# Side-chain replacements in a nanobody against a short-chain dehydrogenase

The target was an archaeal short-chain dehydrogenase, possibly a single domain of it.

Target sequence: MKDKVCIVTGSNSGIGNETALALSNLGAKVVMVVRNKERGEKALSEIIKKTGNHNAVLMICDLSSFNSIRR

Starting nanobody, numbered sequentially: QVQLQESGGGLVQAGGSLRLSCATSTHILSLKAVAWFRQAPGKEREFVAVLLPNFGITDYANSVKNRFTISRDNAKNTVYLQMNSLKPEDTAVYYCAASNSNIVTPYRESYANWGQGTQVTVSS

In silico complex, binder last:
Amino acid sequence: MKDKVCIVTGSNSGIGNETALALSNLGAKVVMVVRNKERGEKALSEIIKKTGNHNAVLMICDLSSFNSIRR
Amino acid sequence: QVQLQESGGGLVQAGGSLRLSCATSTHILSLKAVAWFRQAPGKEREFVAVLLPNFGITDYANSVKNRFTISRDNAKNTVYLQMNSLKPEDTAVYYCAASNSNIVTPYRESYANWGQGTQVTVSS
Repeated sequence: MKDKVCIVTGSNSGIGNETALALSNLGAKVVMVVRNKERGEKALSEIIKKTGNHNAVLMICDLSSFNSIRR
Repeated sequence: QVQLQESGGGLVQAGGSLRLSCATSTHILSLKAVAWFRQAPGKEREFVAVLLPNFGITDYANSVKNRFTISRDNAKNTVYLQMNSLKPEDTAVYYCAASNSNIVTPYRESYANWGQGTQVTVSS
């Protein structure tokens, strides 16, 4: 799982937050995609604190425009 | 710290295409986000597109989806904005911006480093 890129939508919700936490503990590069900045920032801070995985990134955007891993 | 320089702007007819370049003074992979913004006369600077280099992830403003593509060449430390099907409302100064924050937003306040801009003019 280390160095795998994982995109978690709705990650400032309970189910999405748990998924982001689990993947971060496995060493994945996690991008949390959310619409609400304040809730997303809190979730990101908690994940970094609980896992030590500073590669986690929060992205504030409209989910309809999102392109995962593609270039 | 990081220096950004845009190029490739110019005059183009509606329906045409143009590619902007943003040269970075550091490796692109050292940046958490590289984005394009634009500012039309009398308007605020608005988000266009973003690339997260270490994730290979992109996002776009709704007004440019399916017409604009952000990409990069890591060997050249350059980020690109391919603009197709251009419209007069795309006329603006286009700015490249970079951030090392773990929080990536479509808001200009999230970006610490900016280029000087390149003018794009789309004639009808």

Every structure and binding outcome described here was computed, and none was measured.

## Trial 1

When introduced into the starting nanobody, V104M/P106I was predicted to impair binding. The CDR3 replacements lengthened one hydrophobic side chain and removed a rigid proline. Neither design had a reliable placement on the target, so contacts could not explain the loss.

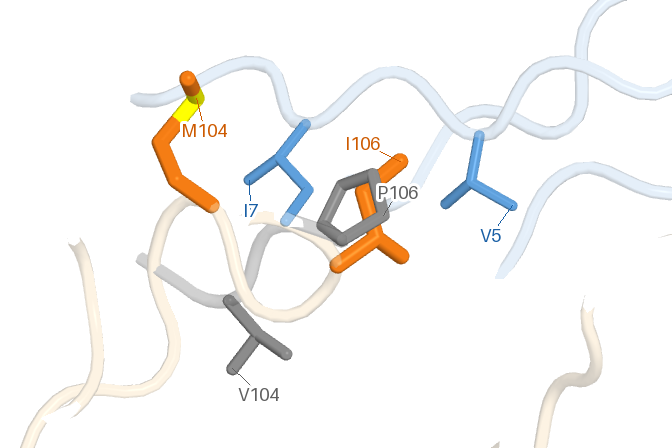
V104M/P106I near target Val5 and Ile7, with the old binder laid onto the new pose, old side chains in gray, new ones in orange and target residues in blue. Throughout, dashed lines are the polar contacts of just the one model drawn; the description keeps to bonds found in a majority of the models.

## Trial 2

The L52S/V104L variant, built from the current lead (still the starting nanobody), was the weaker binder in prediction. It traded a CDR2 leucine for a small polar residue and enlarged a CDR3 valine. Its position on the target remained unresolved.

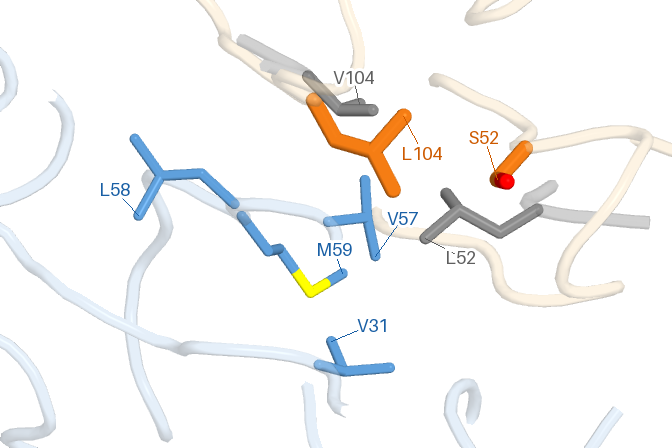
L52S/V104L with target Val31, Val57, Leu58 and Met59.

## Trial 3

F55I/T105S had an essentially neutral influence on predicted binding. The variant did acquire a defined pose, with CDR2 Ile55 against target strand residues Val5, Val31 and Val57, and CDR3 Ser105 against target Ile60. These contacts brought no clear advantage, and the current lead was retained.

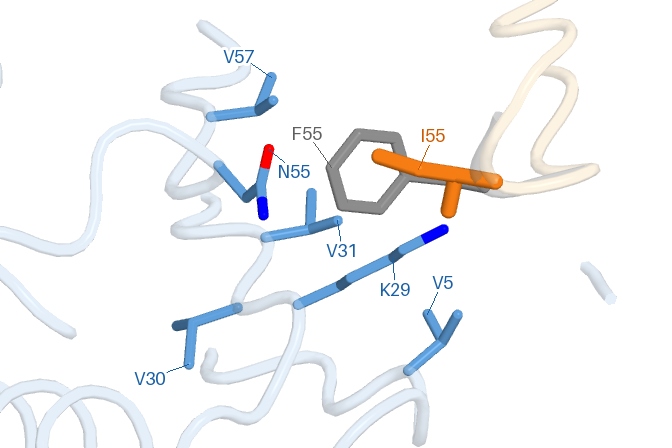
F55I with target Val5, Lys29, Val31 and Val57.

## Trial 4

For N54Q/G56D, the computed result was near parity with the current lead. Lengthening an amide and replacing glycine with an acid left CDR2 without assignable contacts.

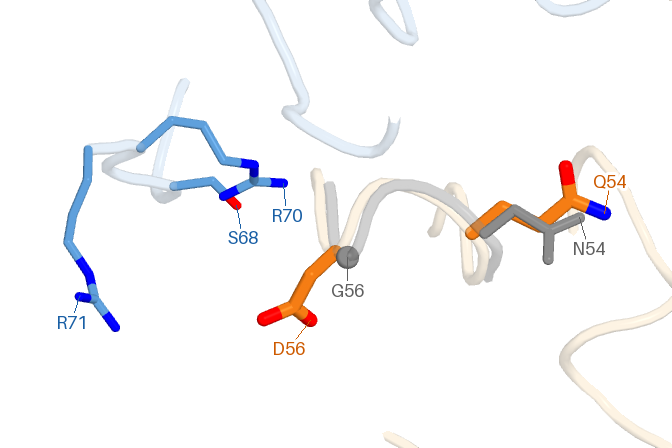
N54Q/G56D with target Ser68, Arg70 and Arg71.

## Trial 5

The L52I/I57V variant was expected to bind about as tightly as the current lead. Both replacements preserved the aliphatic character of CDR2, and the binding geometry stayed uncertain.

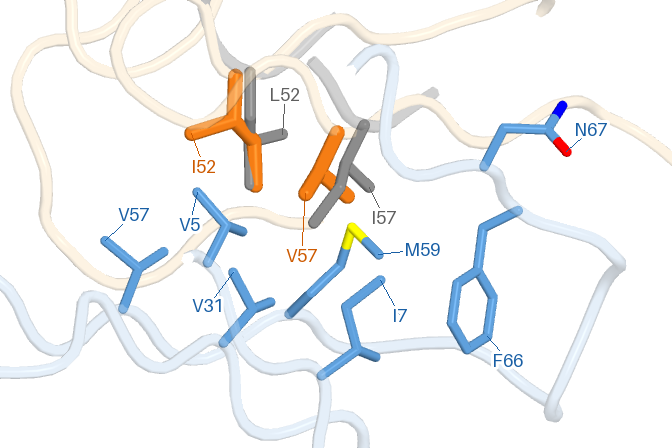
L52I/I57V with target Ile7, Val31, Met59 and Phe66.

## Trial 6

Introducing N102S/T105D impaired predicted binding. It shortened one polar CDR3 side chain and made another acidic, but without a dependable pose the cause could not be traced.

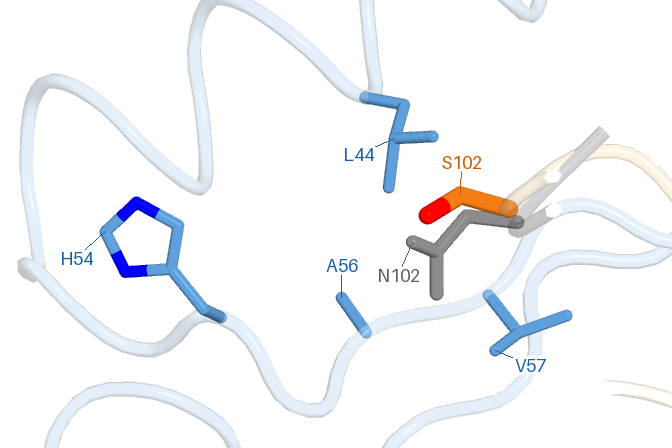
N102S with target Leu44, His54, Ala56 and Val57.

## Trial 7

The K32R/D59S variant was modelled as the stronger binder and became the current lead. The previously unplaced nanobody now had a defined pose. CDR1 Arg32 lay against target Val57, and CDR2 Ser59 hydrogen-bonded to the backbone of target Ser65.

Arginine offers a broad, flat group for packing, while a neutral serine may approach backbone carbonyls more easily than aspartate. Either replacement could have produced the gain.

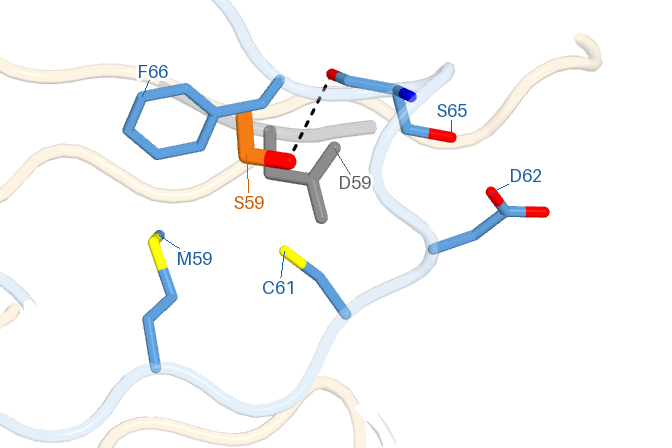
D59S with target Met59, Cys61, Asp62 and Ser65.

## Trial 8

F55R/I57V in CDR2 favored predicted binding and was carried forward. Like the phenylalanine before it, Arg55 rested on target Val5, Lys29, Val31 and Val57, but it added a hydrogen bond to the backbone of target Asn55. Arginine plausibly suited this site because its stem can cover nonpolar surface while its tip reaches a carbonyl.

The smaller binder Val57 kept target Ile7, gave up Val5 and Val31, and reached Met59. Nearby, binder Leu52 gained contact with target Val31, and binder Asn54 bonded to target Lys29 through its side chain instead of its backbone. Binder Asn102 lost a bond to the target Ala56 backbone. The benefit could not be apportioned between the replacements.

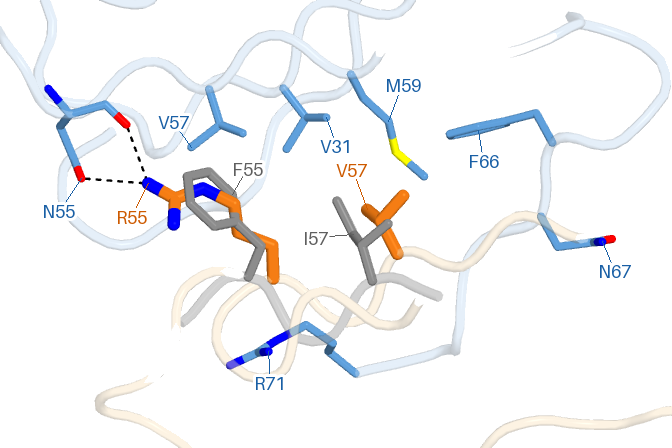
F55R/I57V with target Val31, Asn55, Val57 and Met59.

## Trial 9

With N54F/G56V, the computed result was a loss relative to the current lead. Binder Asn54 had hydrogen-bonded to target Lys29, whereas phenylalanine merely lay against it. Binder Gly56 had grazed target Arg71, and valine found no lasting partner. The missing bond or reduced flexibility in CDR2 may have been responsible.

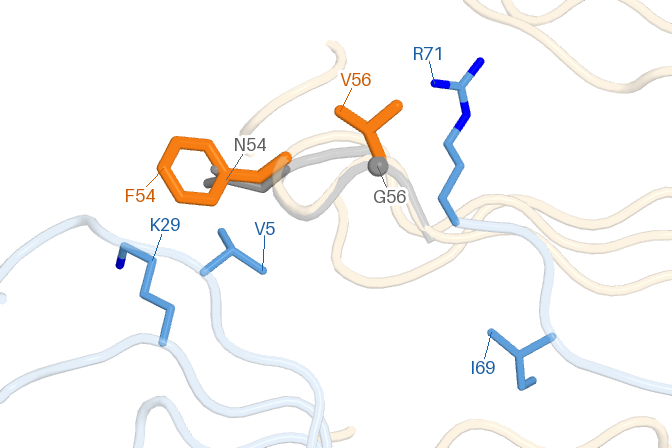
N54F/G56V with target Val5, Lys29, Ile69 and Arg71.

## Trial 10

The T58N/T105H variant was expected to bind less tightly than the current lead. Binder Thr58 had only brushed target Ser68 and Ile69, while Asn58 made backbone and side-chain hydrogen bonds with target Asn67. Binder His105 kept the threonine's contact with target Ile60 and reached a target helix, touching Lys37 and bonding to Glu41.

Binder Arg55 and Tyr60 also gained bonds to the target backbone, although binder Leu52 lost target Val31. The contacts did not readily explain the outcome, but added hydrogen bonds need not repay the cost of removing water from polar groups.

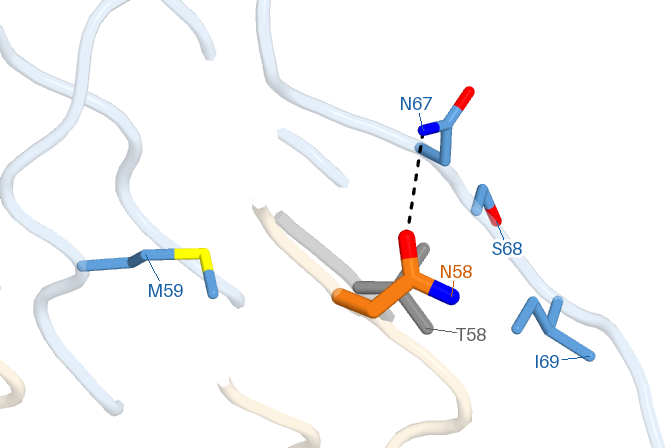
T58N with target Met59, Asn67, Ser68 and Ile69.

## Trial 11

When introduced into the current lead, R55F/V57L weakened predicted binding. The restored Phe55 covered target Lys29, Val31 and Val57, but lacked arginine's contact with Val5 and its bond to the Asn55 backbone. Binder Leu57 kept target Ile7 and exchanged Met59 for Val31 and Ser68.

The gains made by binder Leu52 and Asn54 in trial 8 disappeared, and binder Asn102 recovered its bond to target Ala56. This reversal suggested that Arg55 with a compact Val57 seated CDR2 better.

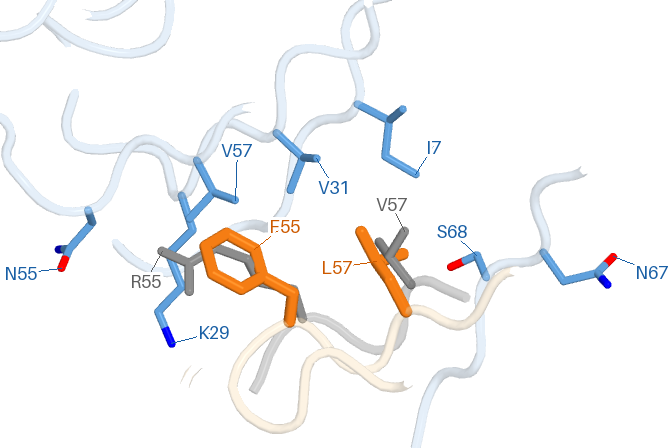
R55F/V57L with target Ile7, Lys29, Val31 and Asn55.

## Trial 12

The L52R/S59T variant was a far weaker binder in prediction. No reliable pose survived. Binder Leu52 had sat on target Val31 and Met59, while Ser59 by now only skimmed target Met59, Cys61 and Ser65. A charge on that hydrophobic surface was a plausible cause, though threonine's added methyl group could have contributed.

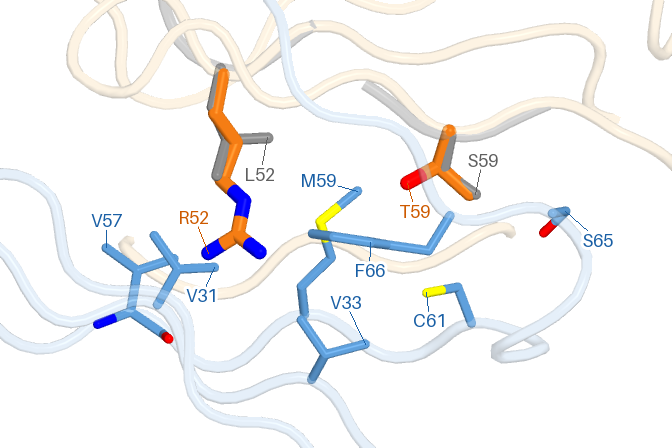
L52R/S59T, laid onto the earlier design's pose, with target Val31, Met59, Cys61 and Ser65.

## Trial 13

V50I/V104F strongly disfavored predicted binding. Binder Val50 had been in marginal contact with target Met59. Binder Val104 had packed against the same methionine while pairing its backbone with target Leu58 and Ile60, in the manner of a β-sheet. The variant could no longer be placed with confidence, perhaps because extra bulk around the methionine forced the backbones apart.

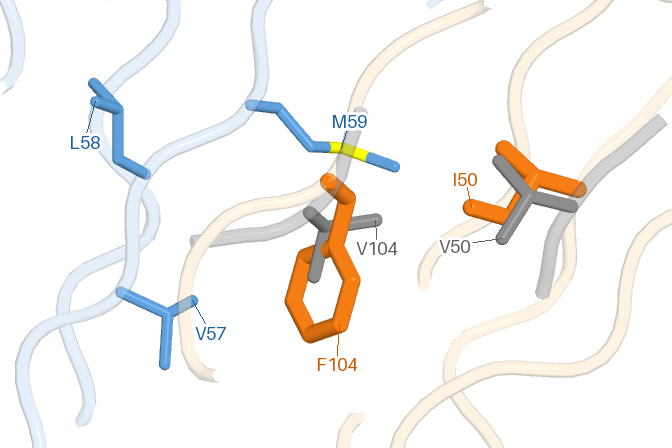
V50I/V104F with target Val57, Leu58 and Met59.

## Trial 14

For L29S/N102P, the computed result was a large loss. The pose became indeterminate. CDR1 Leu29 had made no persistent target contact, but CDR3 Asn102 had bonded to the target His54 backbone through its side chain and to target Leu58 through its main chain. Proline lacks an amide hydrogen and restricts the backbone, so it may have broken this pairing. An indirect effect of Ser29 remained possible.

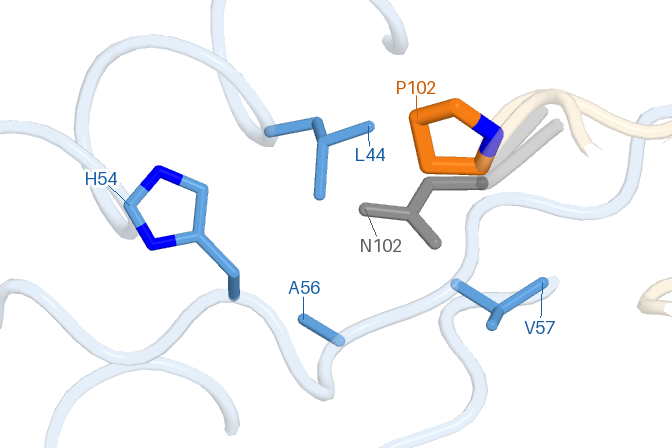
N102P with target Leu44, His54, Ala56 and Val57.

## Trial 15

The V57Y/N102D variant was expected to bind far less tightly than the current lead. It had no trustworthy pose. Tyrosine may have been too large for binder Val57's place against target Ile7 and Met59. Aspartate, unlike binder Asn102, could not donate a side-chain hydrogen bond to the target His54 backbone, and it brought a charge there.

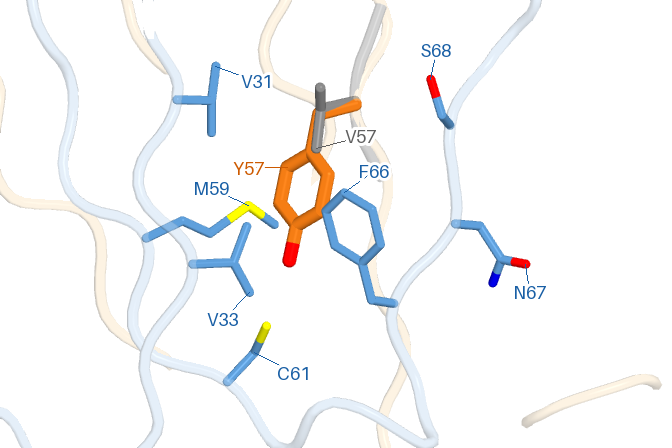
V57Y, laid onto the earlier design's pose, with target Val31, Met59 and Phe66.

## Trial 16

Introducing L52S/R55N severely impaired predicted binding. The defined pose was lost. Binder Leu52 and Arg55 had together covered target Val5, Val31, Val57 and Met59, and shorter polar side chains probably left this hydrophobic surface poorly filled.

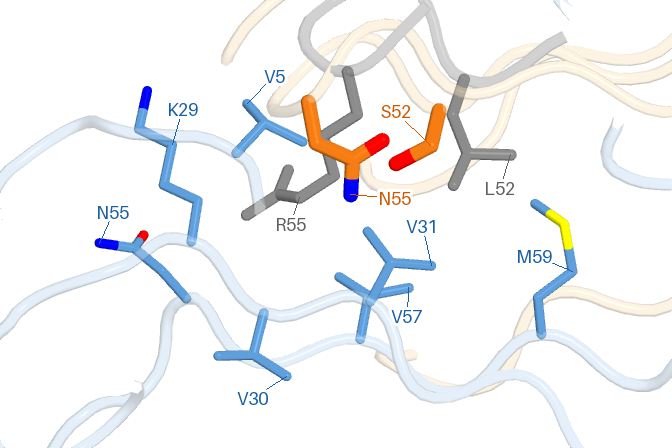
L52S/R55N with target Val5, Val31, Val57 and Met59.

## Trial 17

The L52P/V104F variant was modelled as a much weaker binder. Its placement was again unresolved. Proline could have distorted CDR2 and withdrawn leucine's contact with target Val31 and Met59. Phe104 had also featured in the large loss of trial 13, which suggested crowding at the backbone pairing, although it was never tested alone.

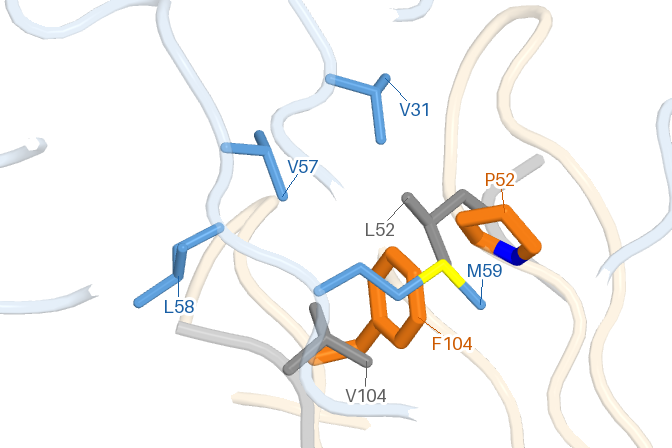
L52P/V104F, laid onto the earlier design's pose, with target Val31, Leu58 and Met59.

## Trial 18

N102L/Y107D in CDR3 strongly favored predicted binding and gave a new current lead. Leu102 kept the main-chain pairing with target Leu58 and packed against target His54, in place of asparagine's bond to that residue's backbone. Binder Tyr107 had lacked a stable contact, and Asp107 only brushed target Lys37. In CDR2, Arg55 gained a bond to the target Val30 backbone, and Val57 reached target Val31.

Leucine may have supplied nonpolar packing without disturbing the backbone, and aspartate some attraction to the lysine. Their contributions were not separated.

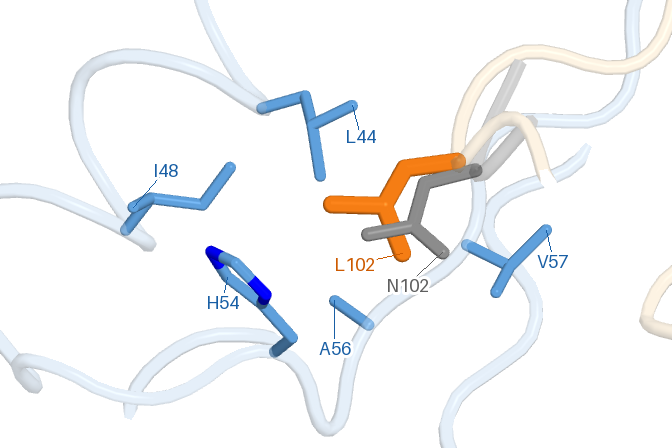
N102L with target Leu44, Ile48, His54 and Val57.

## The resulting design and the target's preferences

The best design came from trial 18 and carried K32R/F55R/I57V/D59S/N102L/Y107D. It had a well-defined modelled interface and was predicted to bind far better than the starting nanobody.

Final sequence: QVQLQESGGGLVQAGGSLRLSCATSTHILSLRAVAWFRQAPGKEREFVAVLLPNRGVTSYANSVKNRFTISRDNAKNTVYLQMNSLKPEDTAVYYCAASNSLIVTPDRESYANWGQGTQVTVSS

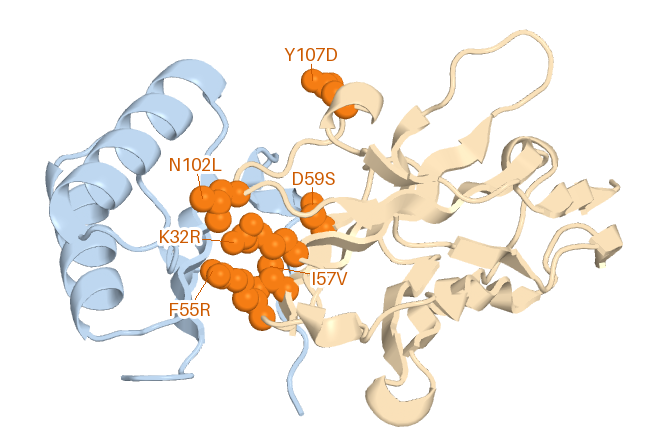
The final complex, with the target in pale blue, the binder in pale orange and side chains that differ from the start as orange spheres.

The predictions favored hydrophobic cover for the target's strands, supplied by CDR2. Binder Leu52 lay on target Val31 and Met59, and a compact binder Val57 met target Ile7, Val31, Met59 and Phe66. Binder Arg55 combined packing with bonds to the target Val30 and Asn55 backbones, while binder Asn54 offered a polar partner to target Lys29.

They also favored backbone pairing. Binder Gly56 and Thr58 paired with target Ile69 and Asn67, with framework Tyr60 and Lys65 extending the interface to target Ser64 and Ser65. In CDR3, Leu102 and Val104 paired with target Leu58 and Ile60. Aliphatic side chains suited this segment, where binder Ile103 lay against target Glu41, Leu44 and Leu58, and the small binder Thr105 rested on target Ile60.

The predictions disfavored variants with polar residues or proline at binder position 52, asparagine at 55, larger side chains at 57 or 104, and serine, proline or aspartate at 102. Because replacements always came in pairs, these preferences remained inferences. Close nonpolar packing with intact backbone pairing appeared a better guide than added hydrogen bonds alone.